A methionine lies among charged side chains on the β-sheet of the target, the ribosomal subunit interface protein from Candidatus Moranbacteria. That sheet is the site for a helical minibinder of 92 residues.

Target sequence: MQIRYLFNGEKVSQKTRDYLEKKIEKFNKFLEKILRIEVEIEKDKKNFFRVEIMIKIPGSIYRSEEISESIEGSLDMTLEKIQQQIRKEKGKTRIARKRGAQSIKKKIVIDPNARF

Starting binder sequence: SEKERVVAKAIELKEKIKREGSLEAAEEAVRFIEENVGVLAETEFGSQLIFQIIIAISQLREKAEGENEKRIERFLERLRNAKRALFFLQNQ

This is the structural model for those sequences.
Amino acid sequence: MQIRYLFNGEKVSQKTRDYLEKKIEKFNKFLEKILRIEVEIEKDKKNFFRVEIMIKIPGSIYRSEEISESIEGSLDMTLEKIQQQIRKEKGKTRIARKRGAQSIKKKIVIDPNARF
Amino acid sequence: SEKERVVAKAIELKEKIKREGSLEAAEEAVRFIEENVGVLAETEFGSQLIFQIIIAISQLREKAEGENEKRIERFLERLRNAKRALFFLQNQ
């Protein structure tokens, strides 16, 4: 599994990297084949931190972003939103299997991201 | 190919921003990204290229004041919107 960090502004401490890696390791429990993870961290002019995380799996991308007064806070909020996306995706897959072949075939229409 | 041409141009525009340090170069790059999000969404490096341009434009912000600073912030938000559109297209 490859994690790429992209930084705009202040460099990120090893402690913060370690925190992120521990949090991301939990996603191995929810996702079978993570192809890559991209983490982008920006410090804005008000000393707020925008964190964007993209997780690529076969056939899908989970992506979210948040801004707060700390890198760890933005990271936590972003990962929580991604975790919610993953849970909704798995819920739809289970329902589709249970209900049979007449369900809607275009996953985009059912995708929670297309609905907000 | 169109993908190779678009990627090469995006890299050129990033370097132009770094070389010229101008809002005109920044605007040219933003417009190009917006016009080519669909092609960039089909590339493996499209999101990273947009972020590299965000970084280049952010460096202009350190010297900017008043209206120029506001213009730079608008360019950056346009590029963030382009990244959101890119990921939306990749998920279809």
């Amino acid at each position: 599994m490859q994690i790429r960090y992209l930084f705009n502004g202040e460099k990120v401490s090893q402690k913060t990297r370690d925190y992120l890696e521990k949090k991301i390791e939990k996603f191995n429990k929810f996702l079978e084949k993570i192809l890559r993870i991209e983490v982008e961290i920006e410090k804005d002019k008000k000393n707020f931190f925008r964190v964007e995380i993209m997780i690529k799996i076969p056939g899908s991308i989970y992506r979210s972003e948040e801004i707060s007064e700390s890198i760890e806070g933005s990271l936590d909020m972003t990962l929580e939103k991604i975790q919610q996306q993953i849970r909704k995706e798995k819920g739809k897959t289970r329902i589709a299997r249970k209900r049979g072949a007449q369900s809607i075939k275009k996953k985009i229409v059912i995708d929670p991201n297309a609905r907000f | 190919s169109e993908k190779e041409r678009v990627v090469a141009k995006a890299i050129e525009l990033k370097e132009k921003i770094k070389r010229e340090g101008s809002l005109e170069a920044a605007e040219e790059a933003v417009r190009f990204i917006e016009e080519n999000v669909g092609v960039l969404a089909e590339t493996e490096f499209g999101s990273q290229l947009i972020f590299q341009i965000i970084i280049a434009i952010s460096q202009l912000r350190e010297k900017a004041e008043g209206e120029n600073e506001k213009r730079i912030e608008r360019f950056l938000e346009r590029l963030r919107n382009a990244k959101r559109a890119l990921f939306f297209l990749q998920n279809q």

Every structure and every effect on binding described here is computed rather than measured.

At the start, the binder's helix 3 lies along target R4, L6 and N8, while helix 4 crosses target E40, E42 and E52 and reaches the methionine, M54. All mutations are in the binder, and each round begins from the best design so far.

## Round 1

Would Q to N at position 48, with R to Y at position 84, make the binder better? Probably not; it looks far worse.

Binder Q48, in helix 3, hydrogen-bonds to target R4 and E38. Binder R84, in helix 4, forms a salt bridge with target E65, close to the like charges of R50 and R63. The variant has no reliable bound position. A shorter amide or a missing charge could be responsible.

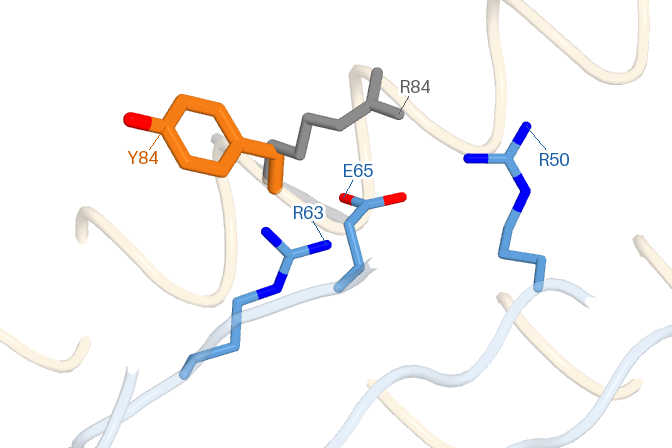
R to Y at position 84 near target R50, R63 and E65, with the old side chain gray, the new one orange and target residues blue. Here and below, any dashes link polar atoms that lie close in one sampled model; a bond that most other predictions lack is treated as absent in the text.

## Round 2

Is the variant with F to K at position 51 and N to M at position 91 an improvement? No, it's predicted to be a large step backward.

Binder F51, in helix 3, rests against target L6, F7, N8, E40 and E42. Binder N91, in the terminal loop, hydrogen-bonds to the backbone of target I61. Replacing the ring and the amide may undo both attachments, but the variant cannot be placed with confidence.

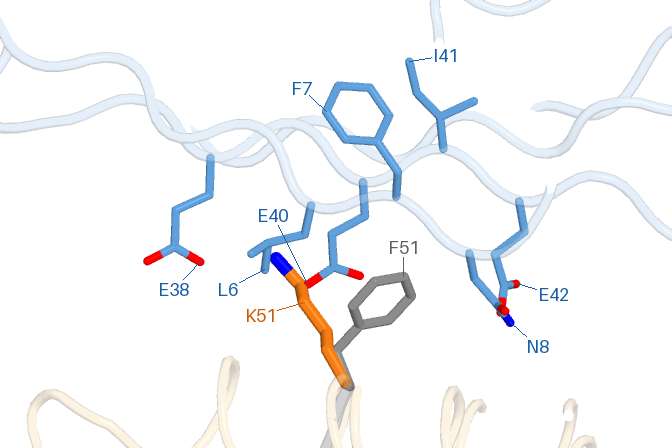
F to K at position 51 beside target L6, F7, N8 and E40.

## Round 3

Is S to F at position 47, with F to E at position 87, expected to enhance or reduce affinity? It is expected to reduce it sharply.

Binder S47, in helix 3, only grazes target E38 and E40, while binder F87, in helix 4, lies against target M54, I61 and R63. No convincing complex emerges. Glutamate plausibly suits that partly hydrophobic patch poorly, though added bulk at 47 could also matter.

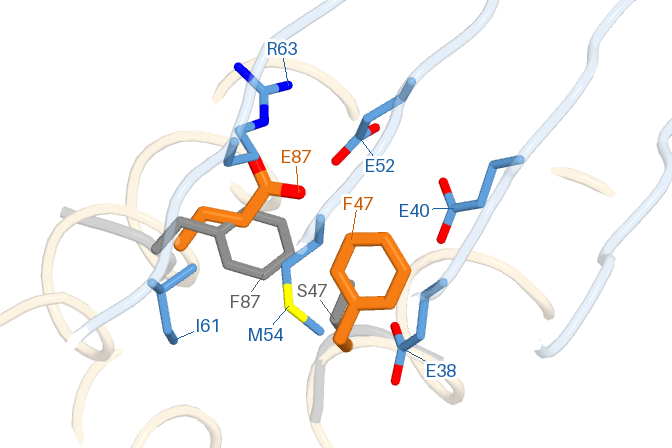
F to E at position 87 and S to F at position 47, with target E38, E40, M54 and I61.

## Round 4

Does F to L at position 51, with E to D at position 62, disrupt association with the target? Yes, association is predicted to be badly disrupted.

Binder E62, in helix 3, has no lasting target contact, so suspicion falls on removing the ring that lies over target L6, F7 and N8. The variant's placement is too uncertain to confirm this.

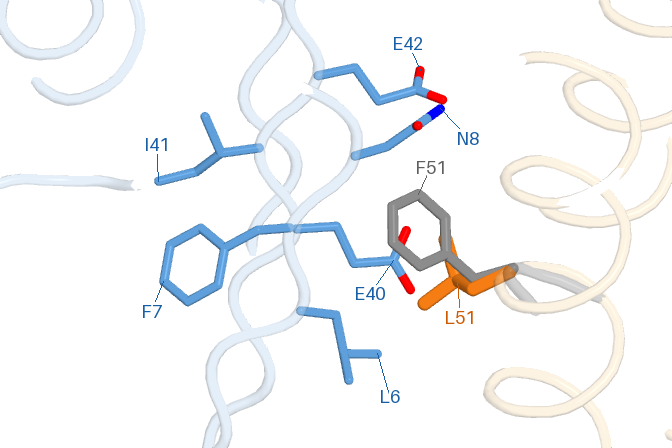
F to L at position 51 against target L6, F7, N8 and E42.

## Round 5

Would N to D at position 91 make the binder better? Probably, yes.

This loop residue gives up its hydrogen bond and packing with target I61 for a salt bridge to target R36, a natural partner for a carboxylate. The binder shifts: its S47 hydrogen-bonds to target E38, and its K83 reaches target L6 and E38. Its Q48 and S58 lose hydrogen bonds to target E38 and N8, respectively. The new contacts apparently outweigh the losses, and D91 is carried forward.

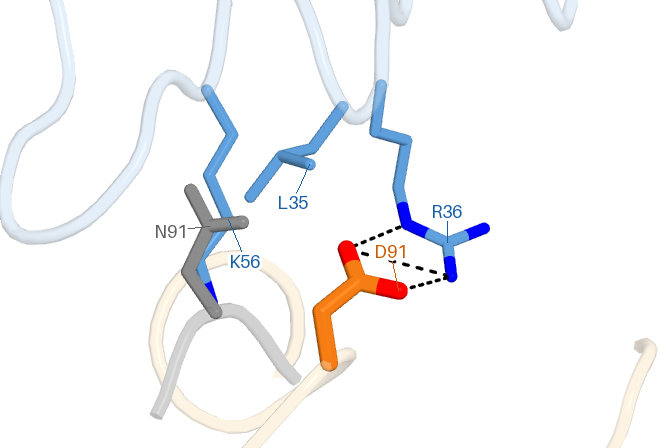
N to D at position 91 near target L35, R36 and K56.

## Round 6

Is the variant with F to Y at position 45 and R to K at position 80 an improvement on the best design so far? No, it's modelled as a major setback.

Binder F45, in helix 3, makes no consistent target contact. Binder R80, in helix 4, pairs with target E42 and lies against R50 despite their like charges. Lysine lacks the flat guanidinium group that may allow this arrangement, but there is no dependable complex to inspect.

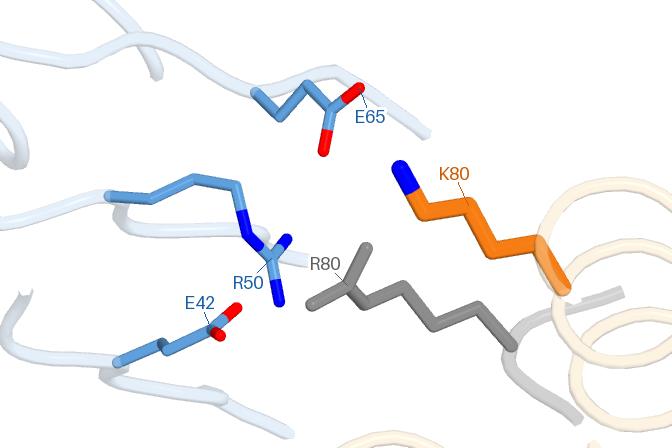
R to K at position 80 among target E42, R50 and E65.

## Round 7

Is N to G at position 81, with A to G at position 85, expected to raise or lower affinity? It is expected to lower it greatly.

Binder N81 and A85 touch target R115 and F116, respectively. The glycines keep neither contact, and binder Q90 loses a backbone hydrogen bond to target K56. Glycine's flexibility may also destabilize helix 4, where both sit.

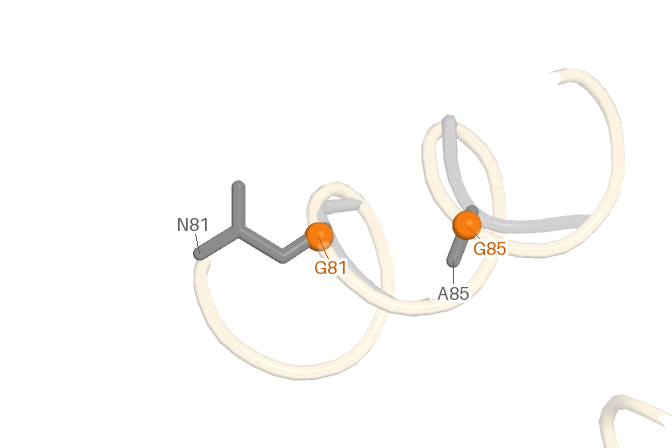
N to G at position 81 and A to G at position 85, with no target residue near enough to draw.

## Round 8

Do F to R at position 51, R to H at position 80 and A to M at position 85 disrupt association? Yes, predicted association suffers severely.

Binder R51 forms a salt bridge with target E40 but leaves F7 and N8. Binder H80 offers target E42 a hydrogen bond in place of a salt bridge, and binder M85 loses touch with target F116. The whole binder also shifts, so no single cause stands out.

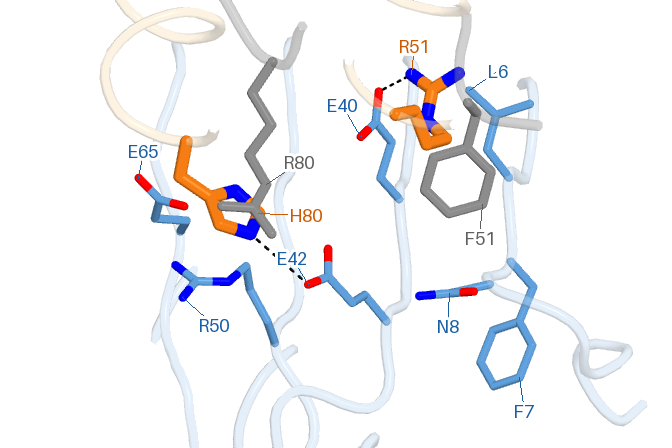
F to R at position 51 and R to H at position 80, with target L6, E40, E42 and R50.

## Round 9

Would F to L at position 51, with I to F at position 54, make the binder better? Probably not; it looks much worse.

Binder I54 only brushes target E42, whereas binder F51 covers target L6, F7, N8 and E40. Moving the ring one turn along helix 3 gives no trustworthy bound structure, suggesting that it cannot do the same job there.

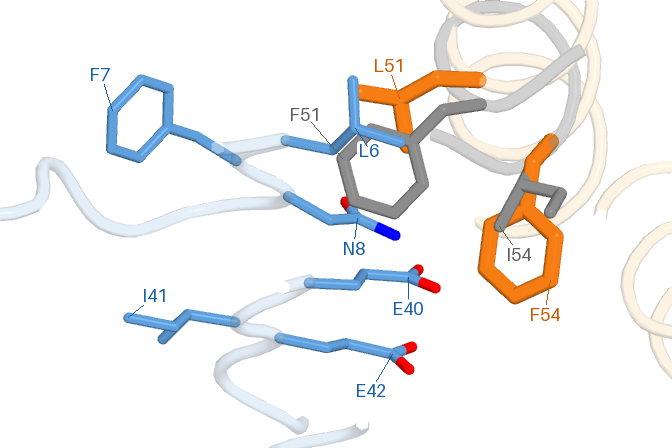
F to L at position 51 and I to F at position 54, near target L6, N8, E40 and E42.

## Round 10

Is F to L at position 51, on its own, an improvement? No, it's a large step backward in predicted binding.

Binder L51 still touches target L6 but no longer reaches F7, N8 or E40. Leucine is hydrophobic too, but smaller and not flat. With no new contact to offset it, the lost packing is the likely cause.

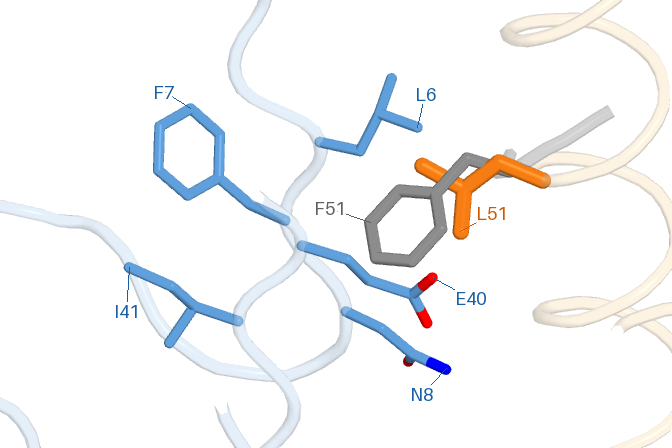
F to L at position 51 beside target L6, F7, N8 and E40.

## Round 11

Is F to G at position 51, with N to Q at position 81, expected to be affinity-enhancing or affinity-reducing? It is expected to be strongly reducing.

Glycine removes the side chain that covers target L6, F7 and N8, and may loosen helix 3. Glutamine lengthens the residue touching target R115. No clear binding position is found, and the two effects cannot be separated.

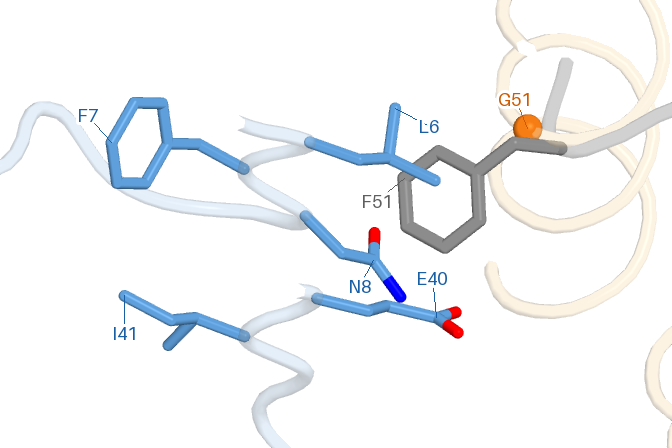
F to G at position 51 opposite target L6, F7, N8 and E40.

## Round 12

Does F to Y at position 51, with I to E at position 54, disrupt association? Yes, the modelled association is heavily disrupted.

Binder Y51 keeps the ring's packing and adds hydrogen bonds to the backbone of target N8 and I41. Binder E54 pairs with target R50 but approaches the negative E40 and E52. The binder shifts, and its R80 loses the salt bridge to target E42. Repulsion and displacement may cost more than the new bonds repay.

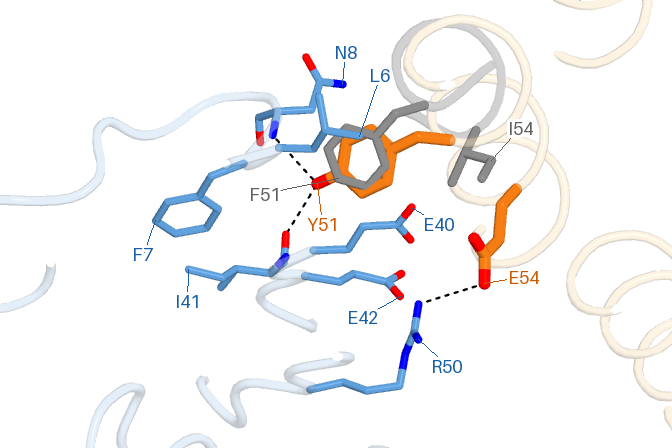
F to Y at position 51 and I to E at position 54, with target N8, E40, I41 and R50.

## Round 13

Would F to D at position 87 make the binder better? Probably not; it looks far worse.

In the best design so far, binder F87 nestles among target R36, I37, E38, M54, I55, K56 and I61, with a backbone hydrogen bond to K56. The variant finds no credible fit. A small, charged aspartate presumably cannot fill this space and may be repelled by target E38.

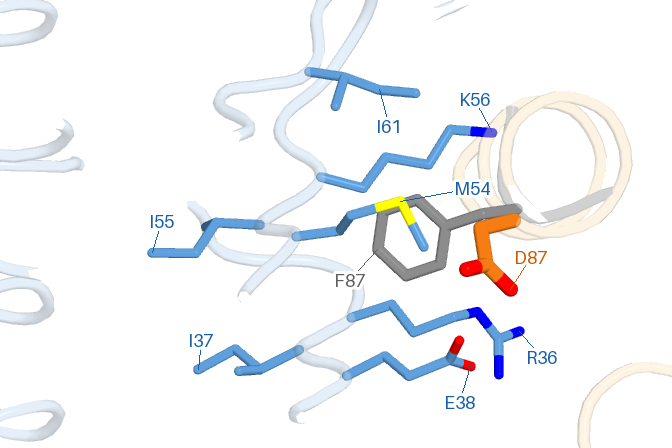
F to D at position 87 among target R36, E38, M54, K56 and I61.

## Round 14

Is the variant with K to R at position 83 and F to I at position 87 an improvement? No, its predicted binding falls a long way.

Binder I87 keeps the backbone hydrogen bond to target K56, but its packing shrinks to target E38 and M54. In helix 4, binder R83 retains lysine's contacts with target L6 and E38 but not the salt bridge to E40. Poorer coverage at 87 is a plausible cause, though neither mutation is isolated.

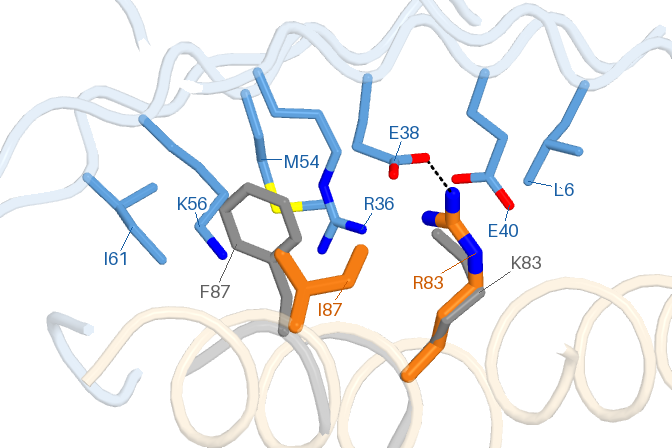
F to I at position 87 and K to R at position 83, near target L6, E38, E40 and M54.

## Round 15

Is F to Q at position 88 expected to enhance or reduce affinity? A large reduction is expected.

Binder F88, in helix 4, leans on target I61 and makes a backbone hydrogen bond to target K56. Glutamine keeps neither and merely skims target R115. The binder shifts, and its K83 gains target E52 but loses L6 and E38. The hydrophobic ring probably helps hold this end of the helix in place.

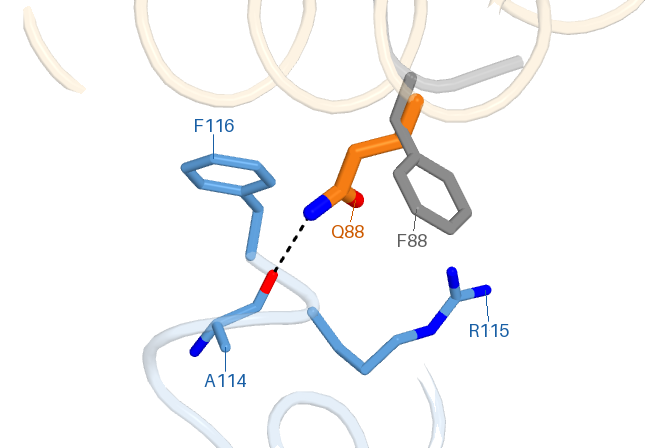
F to Q at position 88 near target A114, R115 and F116.

## Round 16

Does S to T at position 47, with K to R at position 83, disrupt association? No, association is predicted to be promoted.

Binder T47 trades serine's hydrogen bond to target E38 for packing against target R4 and L6, plausibly through its extra methyl group. Binder R83 keeps target L6, E38 and E40 and adds a salt bridge to E52; its broad guanidinium group seems suited to this acidic cluster. Either mutation could supply the gain, and both are carried forward.

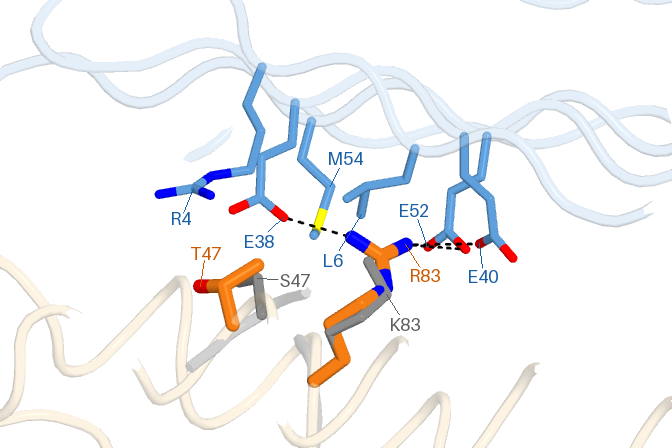
K to R at position 83 and S to T at position 47, with target R4, L6, E38, E40 and E52.

## Round 17

Would F to E at position 45, Q to E at position 48 and F to N at position 51 make the binder better? Probably, yes.

Binder Q48 by now scarcely reaches target R4, whereas E48 forms a salt bridge with it. Binder N51 touches only target L6, and binder E45 has no stable partner. Binder I55 gains target L6 and binder R80 gains target E40, while binder R83 and R84 lose salt bridges to target E38 and E65, respectively.

Leucine at 51 also keeps only target L6, yet fares badly in round 10. The new contacts may compensate for the missing ring here, but no mutation can take sole credit. All three are kept.

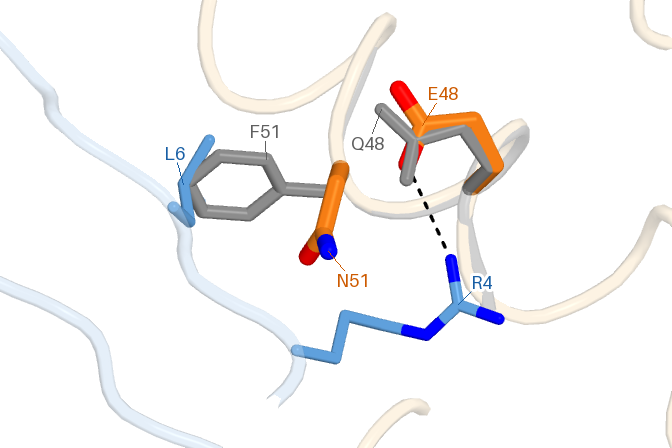
F to N at position 51 and Q to E at position 48, beside target R4 and L6.

## The resulting design

The round 17 design is the best overall, with predicted binding far better than the start's. It carries E45, T47, E48, N51, R83 and D91, and its interface is modelled with confidence.

Final binder sequence: SEKERVVAKAIELKEKIKREGSLEAAEEAVRFIEENVGVLAETEEGTELINQIIIAISQLREKAEGENEKRIERFLERLRNARRALFFLQDQ

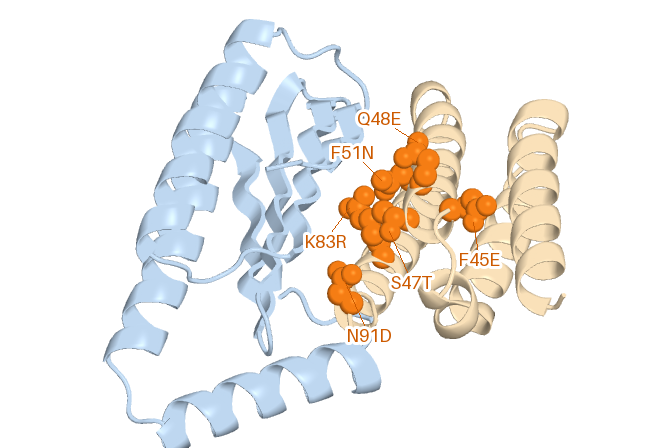
The whole final complex, with the target pale blue, the binder pale orange and side chains that differ from the start as orange spheres.

## What this target wants

The predictions favor large hydrophobic rings at the end of helix 4: binder F87 over the patch around target M54, and binder F88 against target I61, both with backbone hydrogen bonds to target K56.

They also favor complementary charges. Binder R80, R83 and R84 meet the acidic row of target E40, E42 and E52, while acidic binder residues at 91 and 48 pair with target R36 and R4, respectively. Of the retained mutations, only the aspartate at 91 is shown to help by itself.

Along helix 3, binder T47, N51, I55 and S58 provide packing and a hydrogen bond on the strand bearing target R4, L6 and N8. Position 51 seems to depend on its neighbors: every variant replacing its phenylalanine fares far worse, except asparagine accompanied by E45 and E48.

The predictions argue against smaller or polar replacements at 87 and 88, and against giving up packing at 51 with nothing in return. Less certainly, because these mutations come in combinations, they disfavor glycines in helix 4, replacing the arginine at 80, and placing an acid at 54 beside the target's glutamates.